The target is the Ribonucleases P/MRP subunit Pop8-like domain-containing protein from Pichia.

Target sequence: MNESEWQLRVRNSQWYYFRLEFVSYKNVHPDPTTWKLSILKCLQQLRGVFGEAIDFDVLSNGTINDSETIVRVPFPDRQMFAECISAGDLCDLDGSIRVIGKSVSLQGVVTTKM

Starting antibody Fv, numbered sequentially along each chain: VH: QVQLVQSGAEVKKPGSSVKVSCKASGGSFRGADISWVRQAPGQGLEWMGWINTDTDVTNYAQKFQGRVIITADESSNTAYMELNSLKSEDTAVYYCAKENLVRVKKNGKSVPKLEDIWGQGTMVTVSS VL: DIVLTQTPLSLPVSLGDQASISCRSSQSHLLSGGNPPAHWYLQKPGQSPKLLIYKTSNRFSGVPDRFSGSGSGTDFTLKISRVEAEDLGVYFCSQKGLLRRITFGAGTKLELK

Co-folded model of the target and the binder:
Amino acid sequence: MNESEWQLRVRNSQWYYFRLEFVSYKNVHPDPTTWKLSILKCLQQLRGVFGEAIDFDVLSNGTINDSETIVRVPFPDRQMFAECISAGDLCDLDGSIRVIGKSVSLQGVVTTKM
Amino acid sequence: QVQLVQSGAEVKKPGSSVKVSCKASGGSFRGADISWVRQAPGQGLEWMGWINTDTDVTNYAQKFQGRVIITADESSNTAYMELNSLKSEDTAVYYCAKENLVRVKKNGKSVPKLEDIWGQGTMVTVSS
Amino acid sequence: DIVLTQTPLSLPVSLGDQASISCRSSQSHLLSGGNPPAHWYLQKPGQSPKLLIYKTSNRFSGVPDRFSGSGSGTDFTLKISRVEAEDLGVYFCSQKGLLRRITFGAGTKLELK
Repeated sequence: MNESEWQLRVRNSQWYYFRLEFVSYKNVHPDPTTWKLSILKCLQQLRGVFGEAIDFDVLSNGTINDSETIVRVPFPDRQMFAECISAGDLCDLDGSIRVIGKSVSLQGVVTTKM
Repeated sequence: QVQLVQSGAEVKKPGSSVKVSCKASGGSFRGADISWVRQAPGQGLEWMGWINTDTDVTNYAQKFQGRVIITADESSNTAYMELNSLKSEDTAVYYCAKENLVRVKKNGKSVPKLEDIWGQGTMVTVSS
Repeated sequence: DIVLTQTPLSLPVSLGDQASISCRSSQSHLLSGGNPPAHWYLQKPGQSPKLLIYKTSNRFSGVPDRFSGSGSGTDFTLKISRVEAEDLGVYFCSQKGLLRRITFGAGTKLELK
């Protein structure tokens, strides 16, 4: 891979960051695996295999408190991801996931006020 | 506790539109869904749709798809429901309701809480 | 969308009677995660609906224990062990279906004979 191909790949790999809150009737504090599975369920519910194809990462250092996490998604997928999370229902956990912050940068969601 | 205060009663002619507001006071929507539910005189409850106030994602009941537009302005803590091409059958009380399941702080911890918060209702009368 | 069928639509009672209201959901069990629970609301004349029972069988805060909910699969029941005058009004079942879309039953009017 030459330098310009590497630079193009880096630019095309731009991320978008979401700060998410887990809201459930059960007092559950999801670990990263539960976050991944719950997000995948929301993606599948609205978009099926196209939602499942979204390459998202649950950032383990983004569990700022017991009920929140930070997730990054490829920038082009940010709108589909937000739709799926907003419409998703986690019936087996009696709850849902809320978007409580979003930014093009990790710093933007970590320092998001209120 | 958040309270939902709706705009006042309206009288409309067939073919026109109505836009009802629903303002949160004593707090914010906190990114919760706001649903709109109507009730014709002597009839049951009909869910019209909801909006997520953080993402502006909407979901409409099939019956109202294409005629209803639900919006929210988080900076003013106000949600809106607009119903177009009004007919006499649209005469009803229109309610906004906040999603029941939320998180609150209790002893420094975020815990789930169940709420039951409805606006007072807005009568919309459609007559010629 | 889910269709909720309530029976009866009108339930005349005497005070002290036991009352039973049925709600049947069109929702299938096709997806993992189980059946959606049902919720019950009471609407008294001139008021907004009030949450009575959530998640099929749980009483909301302040709801008297003469109210009980039950159900499994697609069949849900609300029971009042001894009807009091303050219980009169219209009862609605409700459910969240796919994509958190909400449906209400047509309502059951609990009224004096």

All structures and binding outcomes here are predictions from modeled interfaces, not measurements.

## Design 1: VL 37 and 38

With P to Y at VL position 37 and A to L at VL position 38, computed binding goes up. In CDR-L1, P37 only grazes target C91, whereas Y37 lies against target Y25 and hydrogen-bonds to target D94. Position 38 has no steady contact either way. The new contacts may help, but so may removing proline or adding leucine. This design becomes the template.

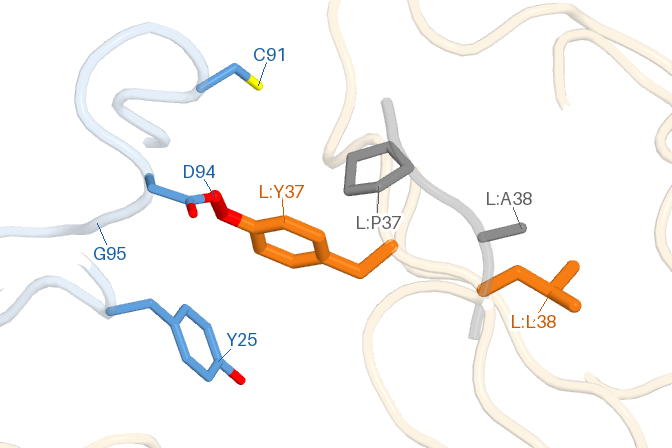
P to Y at VL 37 and A to L at VL 38, with old side chains gray, new ones orange and target Y25, C91, D94 and G95 blue. Dashes in these pictures mark polar contacts in a single prediction; a bond that most other predictions lack is treated as absent in the text.

## Design 2: VH 50 and 114

Combining W to R at VH position 50 with L to N at VH position 114 is expected to give a much weaker binder. In CDR-H2, R50 trades tryptophan's packing against target A87 for a hydrogen bond to the target S86 backbone. CDR-H3 position 114 only brushes target Y25 with either residue. New salt bridges from VH R30 to target E21 and E68 apparently cannot compensate. Lost nonpolar packing is a plausible cause, and the template is unchanged.

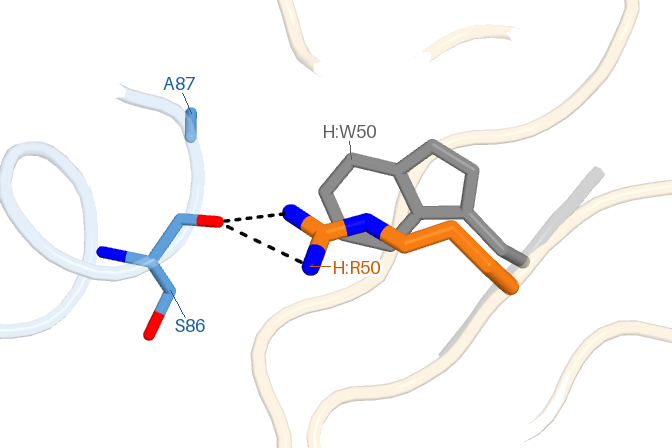
W to R at VH 50, with target S86 and A87.

## Design 3: VH 101 and VL 100

Computed binding goes down sharply with L to W at VH position 101 and R to Y at VL position 100. In the template, L101 of CDR-H3 rests on target V23, S24 and Y25, while R100 of CDR-L3 hydrogen-bonds to the target backbone at S86 and G88. The mutant cannot be placed reliably on the target, so whether either ring crowds the interface is unknown. Both mutations are dropped.

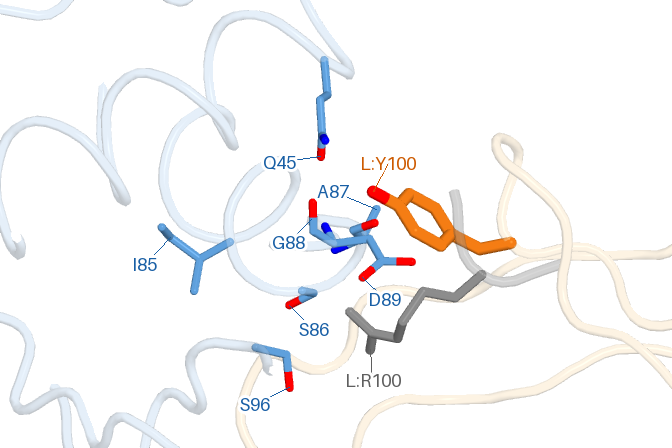
R to Y at VL 100, overlaid on the earlier pose, with target Q45, I85 to D89 and S96.

## Design 4: VL 100

R to K at VL position 100 is expected to make a stronger binder. Lysine keeps the hydrogen bond to the target S86 backbone and the contact with A87, but gives up G88 and D89. Its smaller charged tip may fit better, although the contacts alone do not explain the gain. K100 joins the template.

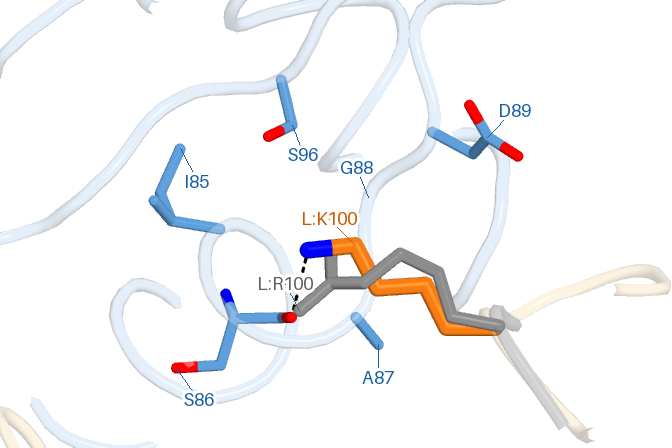
R to K at VL 100, with target I85 to D89 and S96.

## Design 5: VH 114

After L to Y at VH position 114, computed binding goes down. Leucine sits against target Y25, while tyrosine finds no steady partner, suggesting that the larger ring fits poorly. Elsewhere, VH D54 loses its salt bridge to target R98. The template keeps L114.

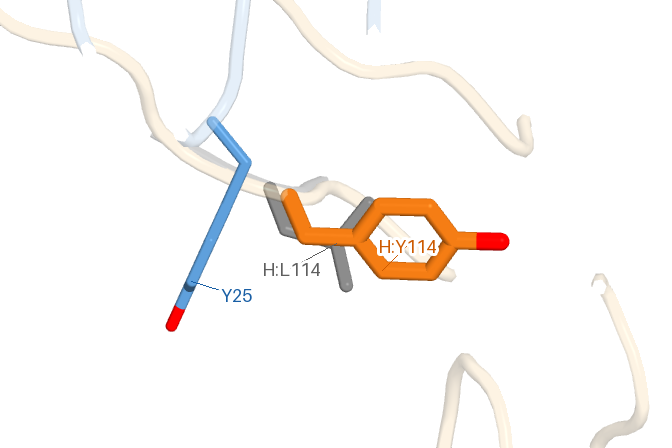
L to Y at VH 114, with target Y25.

## Design 6: VL 97

G to Y at VL position 97 leaves computed binding about the same. Neither residue steadily touches the target from this CDR-L3 position, so the ring probably has nothing to engage. G97 stays.

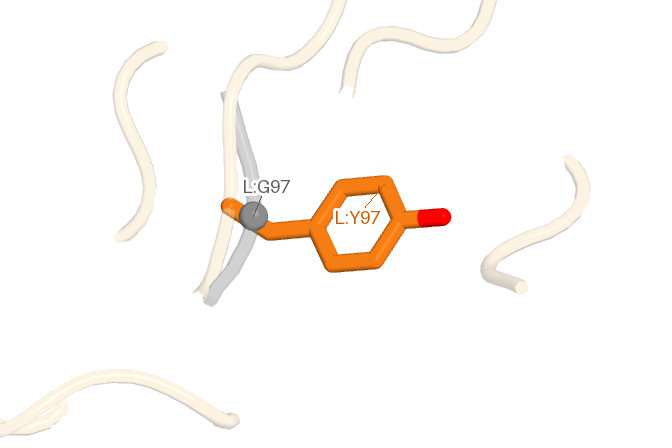
G to Y at VL 97, with no target residue close enough to draw.

## Design 7: VL 31

With L to I at VL position 31, the design is expected to bind about as well as the template. This conservative CDR-L1 swap has no lasting target contact before or after, and it is not adopted.

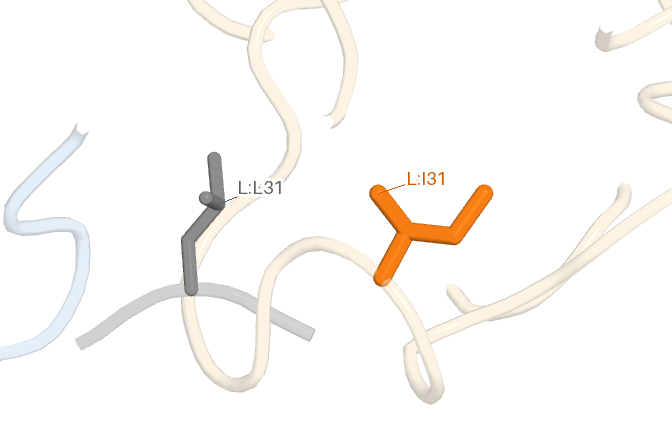
L to I at VL 31, with the old binder overlaid on the new pose and no target residue within drawing range.

## Design 8: VL 32

Computed binding holds roughly level with S to R at VL position 32. Like serine, the arginine in CDR-L1 forms no steady contact. VL N35 gains contact with target C91, while VH T55 loses target A82. The template stands.

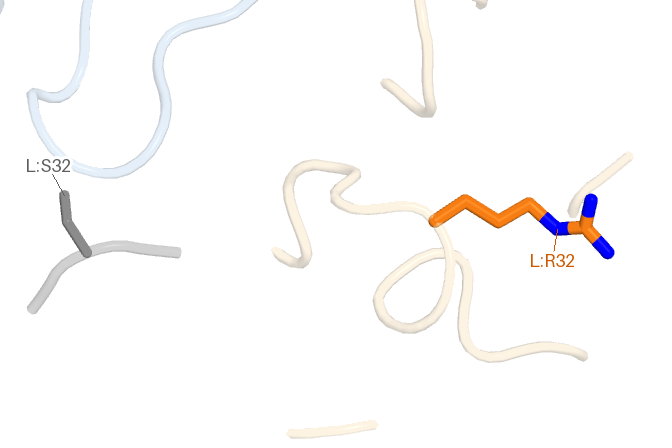
S to R at VL 32, with the old binder overlaid on the new pose and no target residue near enough to show.

## Design 9: VH 114

L to W at VH position 114 is expected to yield a weaker binder. Tryptophan still meets target Y25, and its backbone adds a hydrogen bond there. However, VH R103 loses its bond to the target V28 backbone and VH P112 shifts from target N27 to Y25. Despite a new salt bridge from VH R103 to target E21, the bulk seems to unsettle CDR-H3. Leucine is retained.

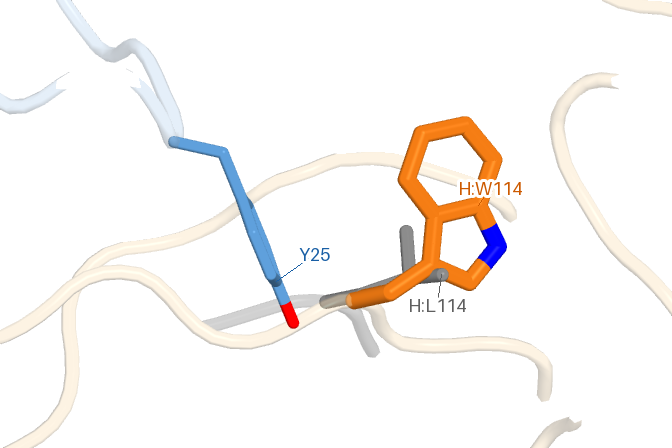
L to W at VH 114, with target Y25.

## Design 10: VH 52 and VL 37

Together, N to R at VH position 52 and Y to K at VL position 37 leave computed binding essentially unchanged. R52 in CDR-H2 keeps contact with target S86 and adds hydrogen bonds to the target backbone at S86 and I97. K37 lacks tyrosine's bond to target D94 and only skims D89 and D94. VH R103 also loses its bonds to the target backbone. Gains and losses may cancel, and neither mutation is kept.

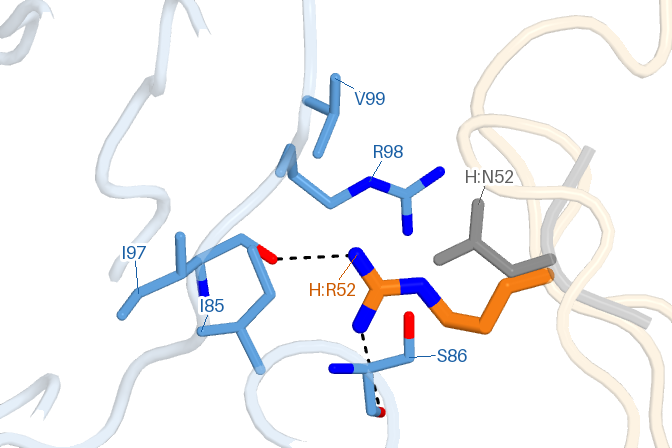
N to R at VH 52, with target I85, S86 and I97 to V99.

## Design 11: VH 30

With R to E at VH position 30, computed binding goes down. The mutation removes a like-charge pairing between CDR-H1 and target R98, yet E30 bonds to R98 only through its backbone, and VH D54 loses its salt bridge there. An acid may be ill suited to a position that can also reach target E21 and E68. R30 remains.

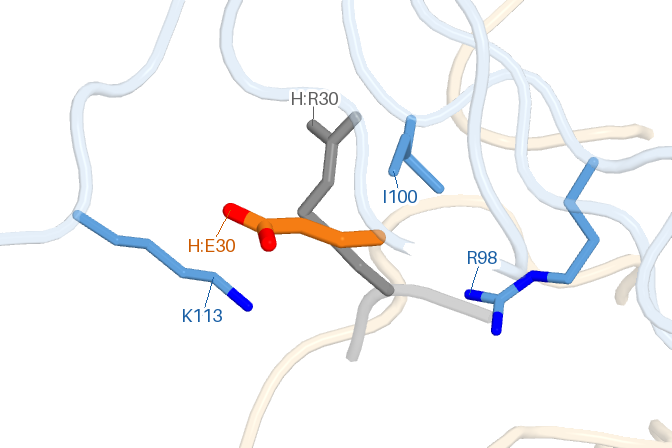
R to E at VH 30, with target R98, I100 and K113.

## Design 12: VH 55

T to Q at VH position 55 is expected to produce a much weaker binder. Both residues contact target A82 and V99 from CDR-H2, but glutamine hydrogen-bonds to target K102 instead of S86. Neighboring VH D54 loses its hold on target R98 and V99. The site appears to need threonine's short reach and hydroxyl, and the template keeps it.

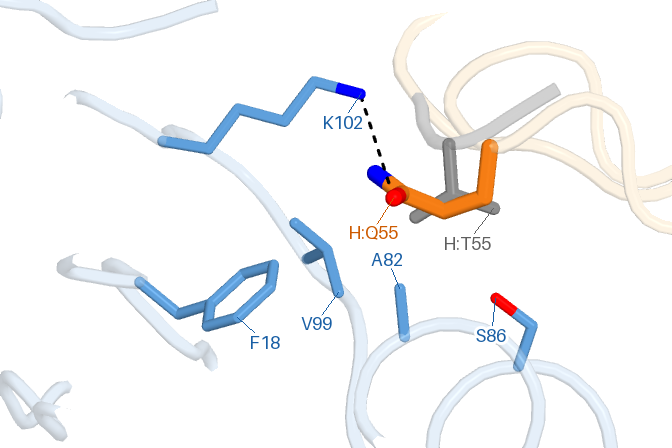
T to Q at VH 55, with target F18, A82, S86, V99 and K102.

## Design 13: VH 55 and 101

Pairing T to L at VH position 55 with L to V at VH position 101 sends computed binding far down. L55 touches target A82, V99 and K102 but cannot hydrogen-bond to S86, and VH D54 again loses target R98 and V99. V101 preserves leucine's contacts with target V23 to Y25. The resemblance to design 12 points toward position 55, without clearing valine. Neither is carried forward.

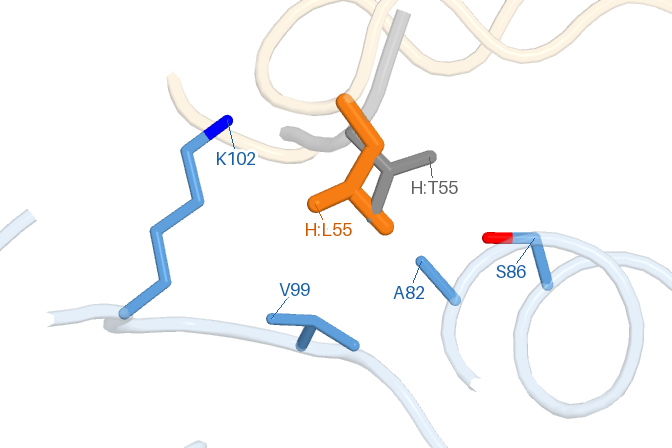
T to L at VH 55, with target A82, S86, V99 and K102.

## Design 14: VH 54 and VL 56

D to T at VH position 54, with T to V at VL position 56, is expected to give a stronger binder. T54 gives up aspartate's salt bridge to target R98 but hydrogen-bonds to the target V99 backbone, lies along V99, I100 and G101, and bonds to K102 through its own backbone. VH E99 now pairs with target R98, and VH R30 with target E21. Position 56 in CDR-L2 has no steady contact either way. A closer fit to the target strand may explain the gain, though the mutations are not tested separately. Both enter the template.

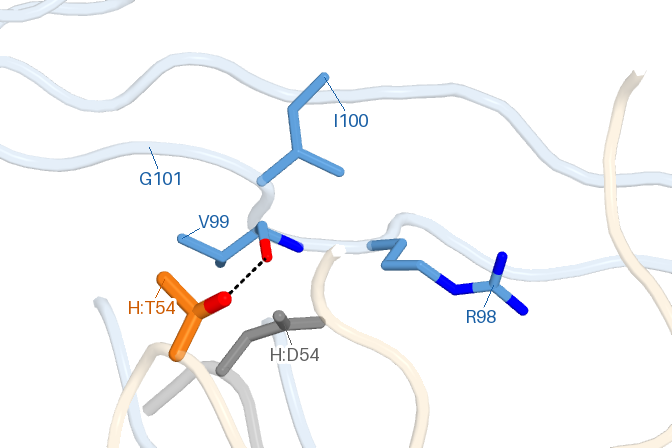
D to T at VH 54, with target R98 to G101.

## Design 15: VL 37

Y to N at VL position 37 makes little difference to computed binding. In this template, Y37 contacts target Y25 and hydrogen-bonds to target D89 and the G95 backbone, whereas N37 only grazes Y25 and D89. Those tyrosine contacts therefore seem dispensable, and design 1 may owe its gain to losing proline or to VL L38. The template retains Y37.

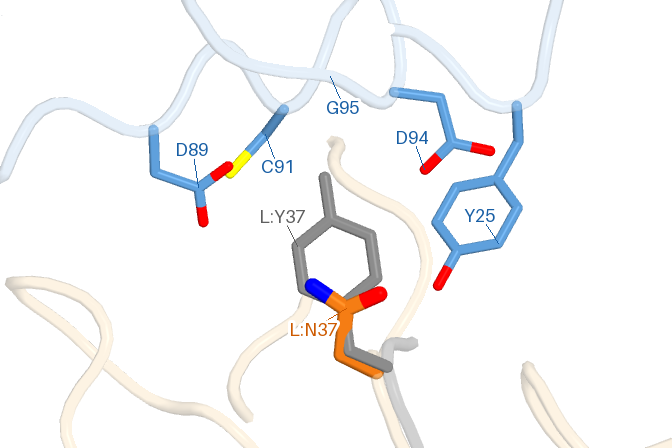
Y to N at VL 37, with target Y25, D89, C91, D94 and G95.

## Final design

Design 14 is the best overall and is expected to be a much stronger binder than the starting Fv. It carries T54 in VH and Y37, L38, V56 and K100 in VL.

Final sequence: VH: QVQLVQSGAEVKKPGSSVKVSCKASGGSFRGADISWVRQAPGQGLEWMGWINTTTDVTNYAQKFQGRVIITADESSNTAYMELNSLKSEDTAVYYCAKENLVRVKKNGKSVPKLEDIWGQGTMVTVSS VL: DIVLTQTPLSLPVSLGDQASISCRSSQSHLLSGGNPYLHWYLQKPGQSPKLLIYKVSNRFSGVPDRFSGSGSGTDFTLKISRVEAEDLGVYFCSQKGLLKRITFGAGTKLELK

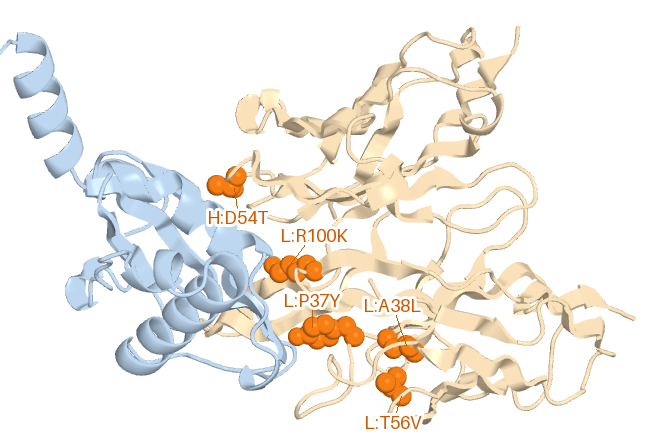
The final complex, with the target pale blue, the binder pale orange and side chains that differ from the start as orange spheres.

## What the target wants

The predictions favor short, hydroxyl-bearing residues in CDR-H2: VH T55 to meet target A82, S86 and V99, and VH T54, introduced in a pair, along target V99 to K102. They prefer lysine to arginine at VL 100, beside target S86 and A87, and leucine to aromatic residues at VH 114, against target Y25.

The modeled interface also rests on nonpolar contacts from VH L101 to target V23 through Y25, and from VH W50 and VL L99 to target A87. Charges are matched by VH R30 with target E21 and E68, VH E99 with target R98, and VL K55 with target D94, while VH R103 bonds to the target backbone at F22 and V28. Of these, only R30 is tested alone.

The predictions argue against longer side chains at VH 55, large rings at VH 114 and glutamate at VH 30. They also disfavor VH R50 with VH N114, and VH W101 with VL Y100. The substitutions tried at VL 31, 32 and 97, and asparagine at VL 37, offer no computed gain.